A surface that mixes oily and charged side chains poses a chemical problem: a binder has to cover the nonpolar parts without stranding the charges away from water or a partner. The site here, on a Roadblock/LAMTOR2 domain-containing protein from the Asgard group, was such a surface, formed mostly by helices and loops.

Target sequence: MGKVEDVKEILEQLEKRASDIVGTAVIRTNGLVVTSAFPDETNERMIAAMSAALLGTSKRTAEALYNGNFKSLNLELDQGNMFLISAGPVILVAITTQEPNVGLLTLEMEESSKKIRKIFEEVD

Starting minibinder, 74 residues long: SNNFNLTPKQKRSMVRGYKKLYKGMQKIYAKFLKQYKEAKKAGDKKRAKKAKGLVINVEDTMMAIETMIEELQK

Modelled complex:
Amino acid sequence: MGKVEDVKEILEQLEKRASDIVGTAVIRTNGLVVTSAFPDETNERMIAAMSAALLGTSKRTAEALYNGNFKSLNLELDQGNMFLISAGPVILVAITTQEPNVGLLTLEMEESSKKIRKIFEEVD
Amino acid sequence: SNNFNLTPKQKRSMVRGYKKLYKGMQKIYAKFLKQYKEAKKAGDKKRAKKAKGLVINVEDTMMAIETMIEELQK
């Protein structure tokens, strides 16, 4: 049906496969939400904006140090993690519990980002 | 609405910090825009493309900061 619905399904499956994930979103690079799968009380606009700000600095870092591109960021906080990964023109964001299984999280985020990138690279 | 259980004082403090960051990003925006215009004038397409990417990156970051300020002031 639509690209947003396909992406939403990918988010829901990602959350099932990685139990440490509390919620997910796909955002544009300026922090606008494409779609998300968060608990009802979540301020997803704020999470997306905070993610985009971190992404901006990370992209500038990649350019400055390596003349390169952003790939991923795992921000470890005392109460949980925020994981960002590039998915073509969009960014896949995950919020996790404290001390997640980083190996599983990374693998599942990479696999989901590939699926999402393919959706946004398809011609309508 | 749930703004991460922040007090009004915490919200005001965060807004002040984001406004300072936004002003700093405006200076960076001006720098990258100047680089873009100089590359375009010189006909240097590779340098112009890189500079344009940096301009867009800063614009996106500034928009994200604006959204954070808006959410904190609701």

Each trial made one swap in the parent sequence, meaning the best binder up to that point, and was compared with it. All structures and outcomes were computed, and only experiments could confirm them.

## Trial 1: position 71

Swapping E to Y at position 71 gave a predicted loss, so glutamate stayed. In the binder's second helix, E71 had formed a salt bridge with target R45, hydrogen-bonded to N43 and rested against R45 and M46. The tyrosine variant could not be placed reliably on the target, perhaps because a bulky, neutral ring could not replace the charge pairing.

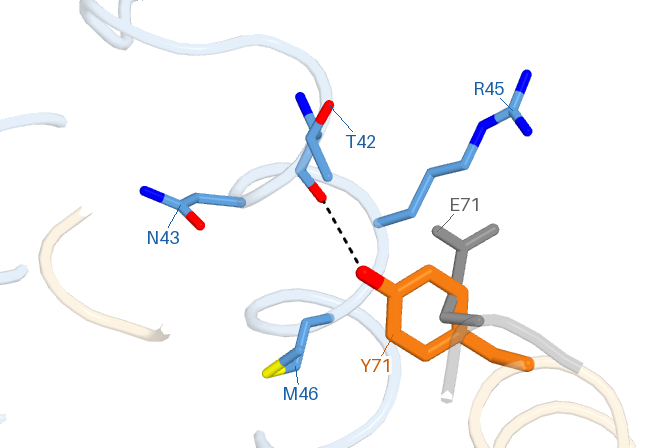
E to Y at position 71, with the old side chain gray, the new one orange, and target T42, N43, R45 and M46 blue. Dashes in these pictures mark polar contacts in a single prediction; a bond that most other predictions lack is treated as absent in the text.

## Trial 2: position 2

N to L at position 2 was predicted to boost binding. Asparagine, in the binder's opening loop, had only grazed target E41 and N43. Leucine nestled among target V22, F38, P39, T42, I47 and I95, and its backbone hydrogen-bonded to that of N43. Covering this largely nonpolar patch probably explained the gain, though binder K50 also picked up contact with target E63. L2 entered the parent sequence.

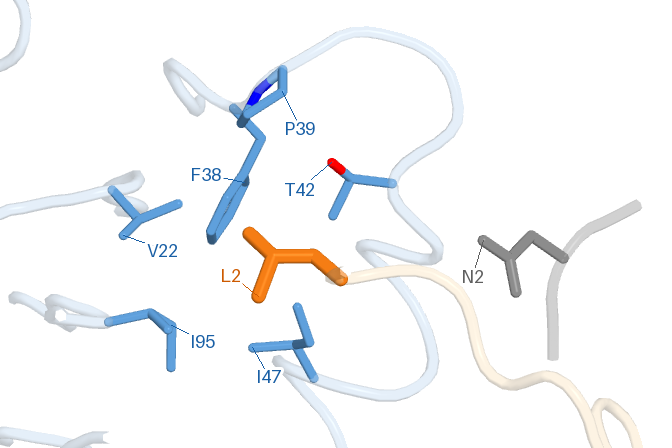
N to L at position 2, with the old binder overlaid on the new pose, beside target V22, F38, P39, T42, I47 and I95.

## Trial 3: position 3

N to G at position 3 left predicted binding about the same and was not kept. This loop asparagine had brushed target E41, and glycine made similarly faint contact with E41 and N43. The side chain apparently contributed little.

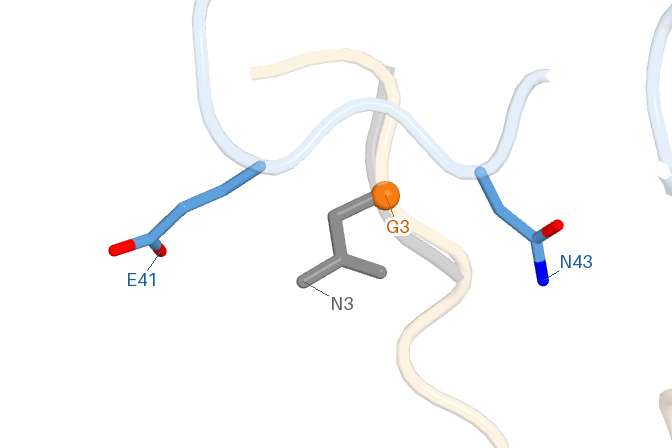
N to G at position 3, near target E41 and N43.

## Trial 4: position 71

E to D at position 71 was predicted to destabilize the complex severely, and the parent sequence stood. No dependable bound arrangement emerged for the variant. Aspartate preserved the negative charge on a side chain one carbon shorter, which suggested that glutamate's reach mattered for meeting target N43 and R45 while lying against M46.

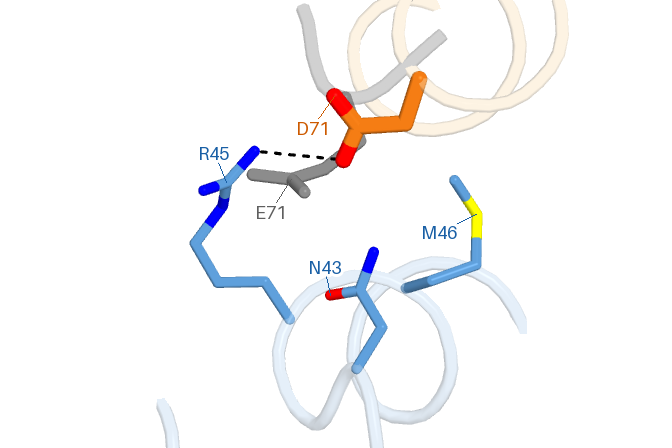
E to D at position 71, with target N43, R45 and M46.

## Trial 5: position 25

A large predicted gain followed the swap of M to E at position 25. Methionine, in the binder's first helix, had hardly met target R60, whereas glutamate formed a salt bridge with it. Binder A64 also gained contact with target A53, while binder L2 and N57 stopped packing against V22 and R60, respectively. Giving the arginine an opposite charge seemed to outweigh those losses, and E25 was carried forward.

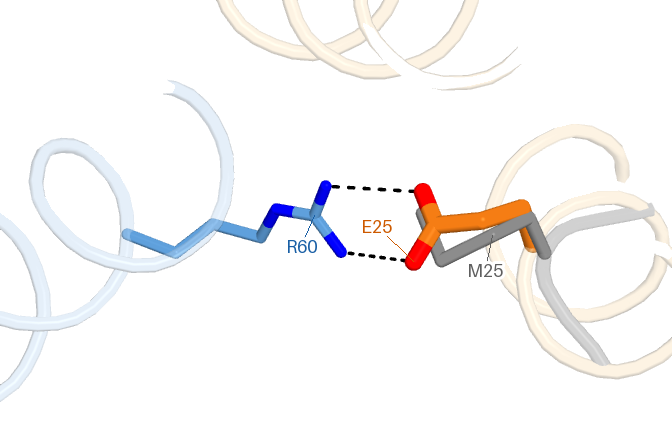
M to E at position 25, beside target R60.

## Trial 6: position 2

The variant with L to H at position 2 underperformed in silico and was set aside. Leucine had lain against target F38, T42, I47 and I95, with a backbone hydrogen bond to N43. Histidine held no lasting contact, plausibly because its polar ring was a poor match for the oily patch.

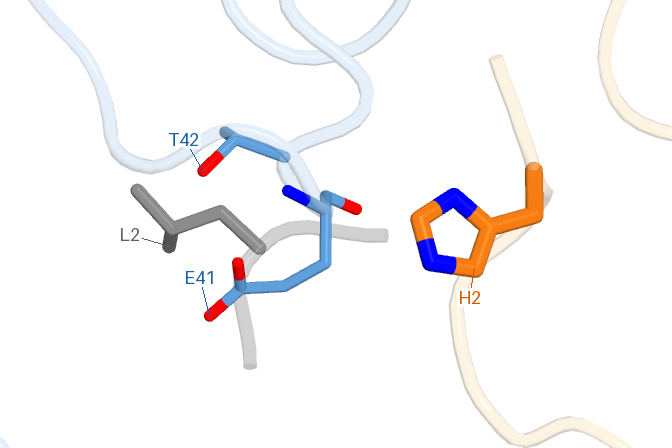
L to H at position 2, with the old binder overlaid on the new pose, near target E41 and T42.

## Trial 7: position 64

A to F at position 64 was predicted to diminish binding sharply, so alanine remained. From the second helix, its methyl group had fitted against target A49, A52 and A53. The phenylalanine variant had no trustworthy placement. Facing alanines let helices approach closely, and there was probably no room for a ring.

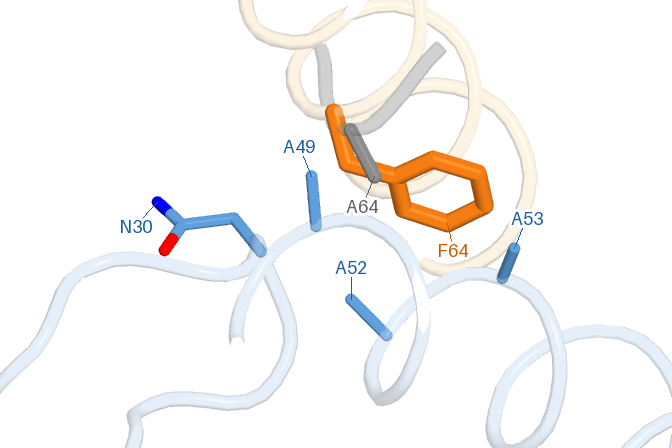
A to F at position 64, with target N30, A49, A52 and A53.

## Trial 8: position 68

With M to I at position 68, the binder outperformed the parent sequence in silico and replaced it. Both side chains reached from the second helix to target M46, A49 and M50, and elsewhere binder L2 lost contact with target I95. These contacts did not explain the gain, although a less flexible side chain may have given up less freedom on burial.

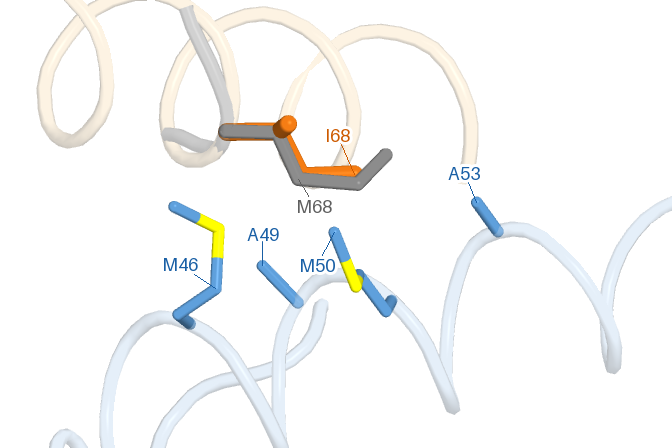
M to I at position 68, facing target M46, A49, M50 and A53.

## Trial 9: position 60

D to N at position 60 brought a predicted loss and was dropped. Like aspartate, asparagine at this second-helix position hydrogen-bonded to target T29 and leaned on T29 and N30. The missing negative charge may have mattered, as may a lost contact between binder M63 and target L32, but the local contacts left the cause unclear.

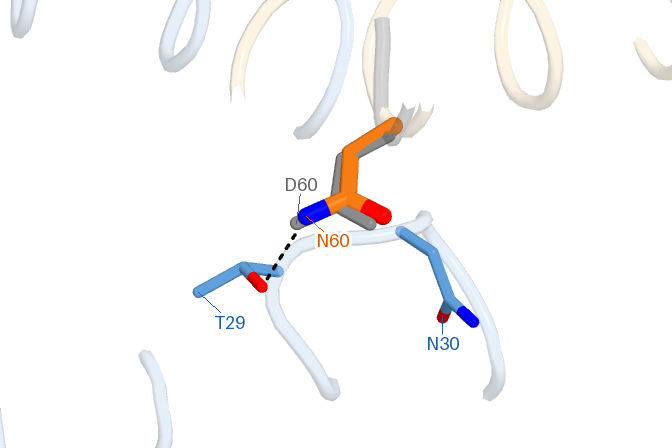
D to N at position 60, beside target T29 and N30.

## Trial 10: position 2

L to V at position 2 was predicted to destabilize the complex, leaving leucine in place. Valine still touched target T42 and I47, but exchanged F38 and P39 for V22 and I95, and the backbone hydrogen bond to N43 disappeared. The shorter side chain may have reached the patch only by shifting the loop.

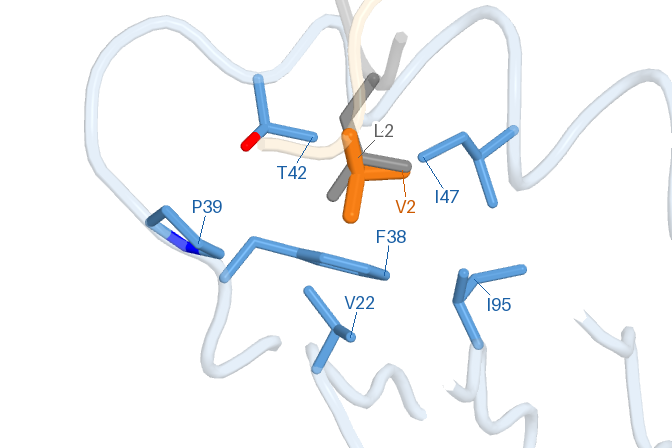
L to V at position 2, among target V22, F38, P39, T42, I47 and I95.

## Trial 11: position 2

Changing L to Y at position 2 produced a predicted loss, and the parent sequence was retained. Tyrosine preserved the backbone bond to target N43 but lay against V22 and I95, giving up F38, P39, T42 and I47. Its long, flat side chain seemed unable to settle where leucine had.

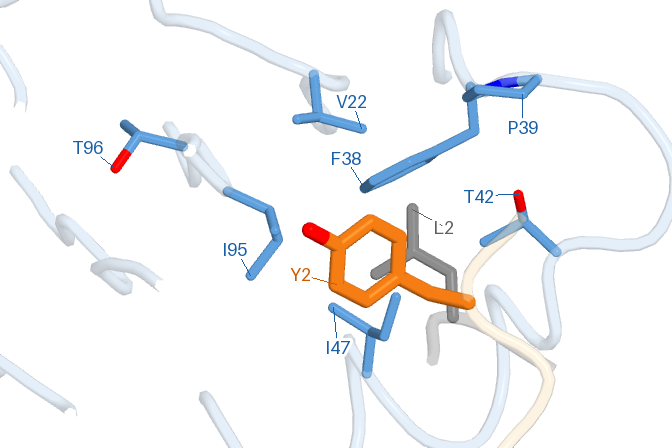
L to Y at position 2, with target V22, F38, P39, T42, I47, I95 and T96.

## Trial 12: position 13

S to A at position 13 was essentially neutral in silico, so serine stayed. Neither residue engaged the target consistently from this spot in the first helix. Binder M63 lost its contact with target L32 here too, which suggested that this contact alone counted for little.

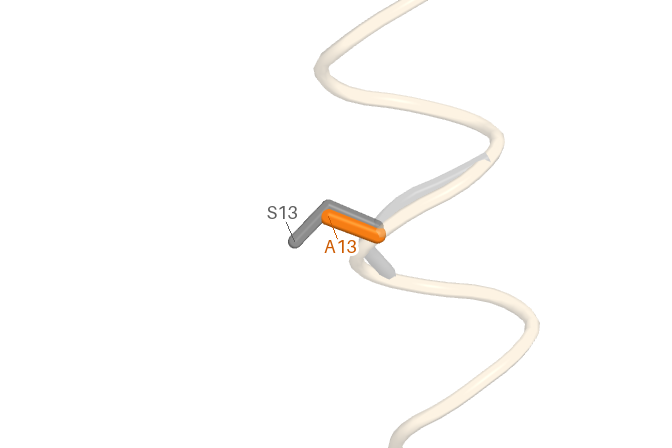
S to A at position 13, with no target residue near enough to draw.

## Trial 13: position 70

E to P at position 70 caused a large predicted loss and was discarded. Glutamate had formed a salt bridge with target R45, while proline found no stable partner. Lacking a backbone amide hydrogen, proline may also have distorted the end of the second helix. Other contacts shifted: binder L2 regained target I95 but lost its backbone bond to N43, and binder K74 no longer sat near the similarly charged R45.

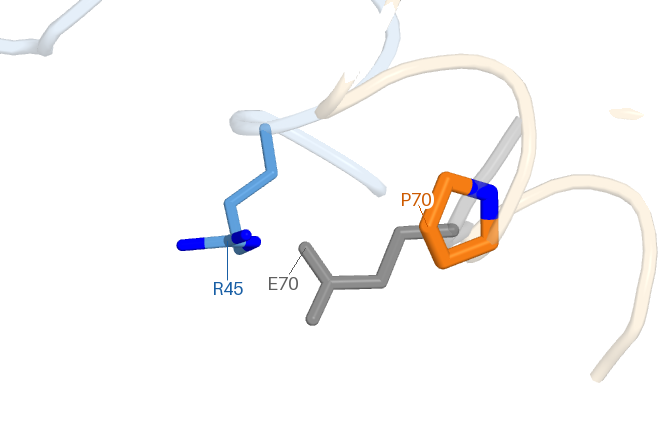
E to P at position 70, beside target R45.

## Trial 14: position 2

L to F at position 2 underperformed in silico, and leucine was kept. Phenylalanine maintained the backbone bond to target N43 and the contact with I47, but traded F38, P39 and T42 for V22 and I95. Since it lacked tyrosine's hydroxyl and still fell short, ring size or shape was the likelier difficulty for both.

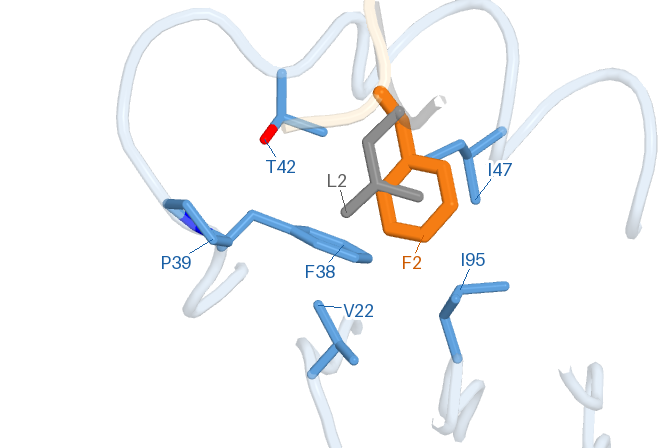
L to F at position 2, among target V22, F38, P39, T42, I47 and I95.

## Trial 15: position 25

E to R at position 25 was predicted to diminish binding greatly, so glutamate remained. The salt bridge with target R60 gave way to neighboring positive charges. Binder T61 lost its hydrogen bond to R60 and binder A64 its contact with target A53, although L2 regained target I95. Together with the methionine comparison, this pointed to charge as the deciding property here.

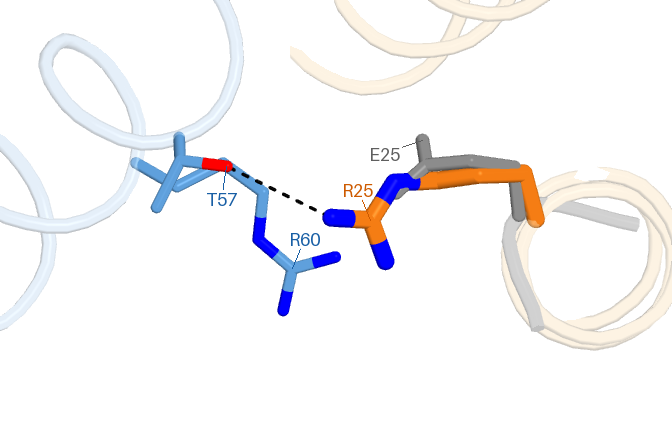
E to R at position 25, near target T57 and R60.

## Trial 16: position 28

Predicted binding hardly changed with I to L at position 28, and the swap was not adopted. Both isomers only skimmed target R60 from the first helix, so moving the side chain's branch point presumably altered little at the interface.

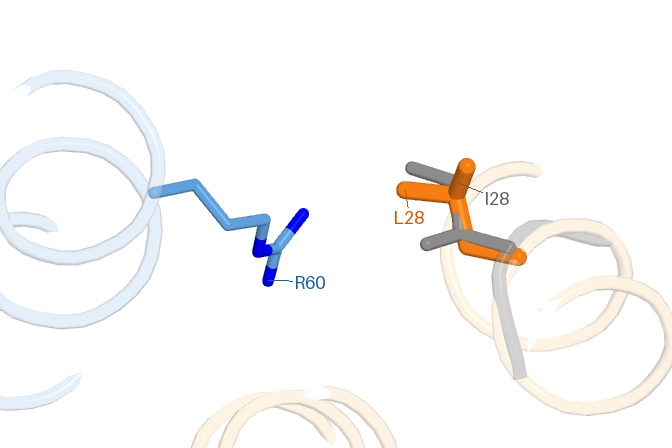
I to L at position 28, near target R60.

## The overall best design

The best sequence in the series was: SLNFNLTPKQKRSMVRGYKKLYKGEQKIYAKFLKQYKEAKKAGDKKRAKKAKGLVINVEDTMMAIETIIEELQK

It carried N to L at position 2, M to E at position 25 and M to I at position 68. It far outperformed the starting design in silico, and its interface was modelled with confidence.

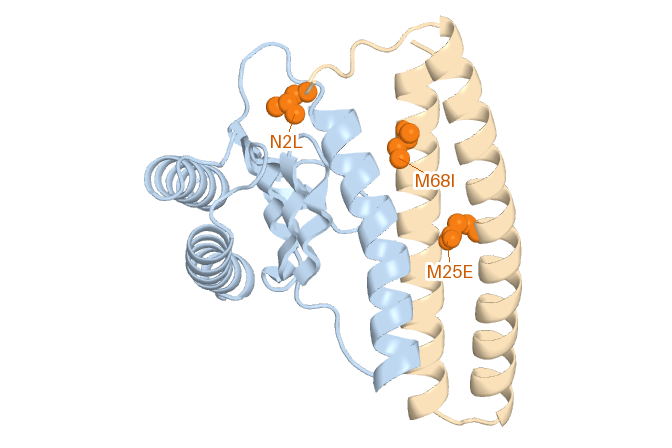
The whole final complex, with the target pale blue, the binder pale orange and side chains that differ from the start as orange spheres.

## What the target wanted from a binder

The predictions favored acidic partners for the target's arginines: binder E25 for R60, and binder E70 and E71 for R45, with glutamate's full length at position 71. They also preferred aspartate to asparagine at binder position 60, beside target T29 and N30.

At nonpolar positions, the predictions favored particular shapes. Leucine at position 2 suited the patch around target F38 and I47, alanine at 64 fitted the target's own alanines, and isoleucine at 68 did better than methionine against target M46, A49 and M50. Binder F4, F32, M63, T67 and L72 added packing, and K50, N57 and T61 added polar links, but none of these was varied. The swaps at positions 3, 13 and 28 made little difference.

The predictions argued against polar, shorter or aromatic replacements for L2, a bulky ring at 64, a positive charge at 25, proline at 70, and a shortened acid or neutral ring at 71.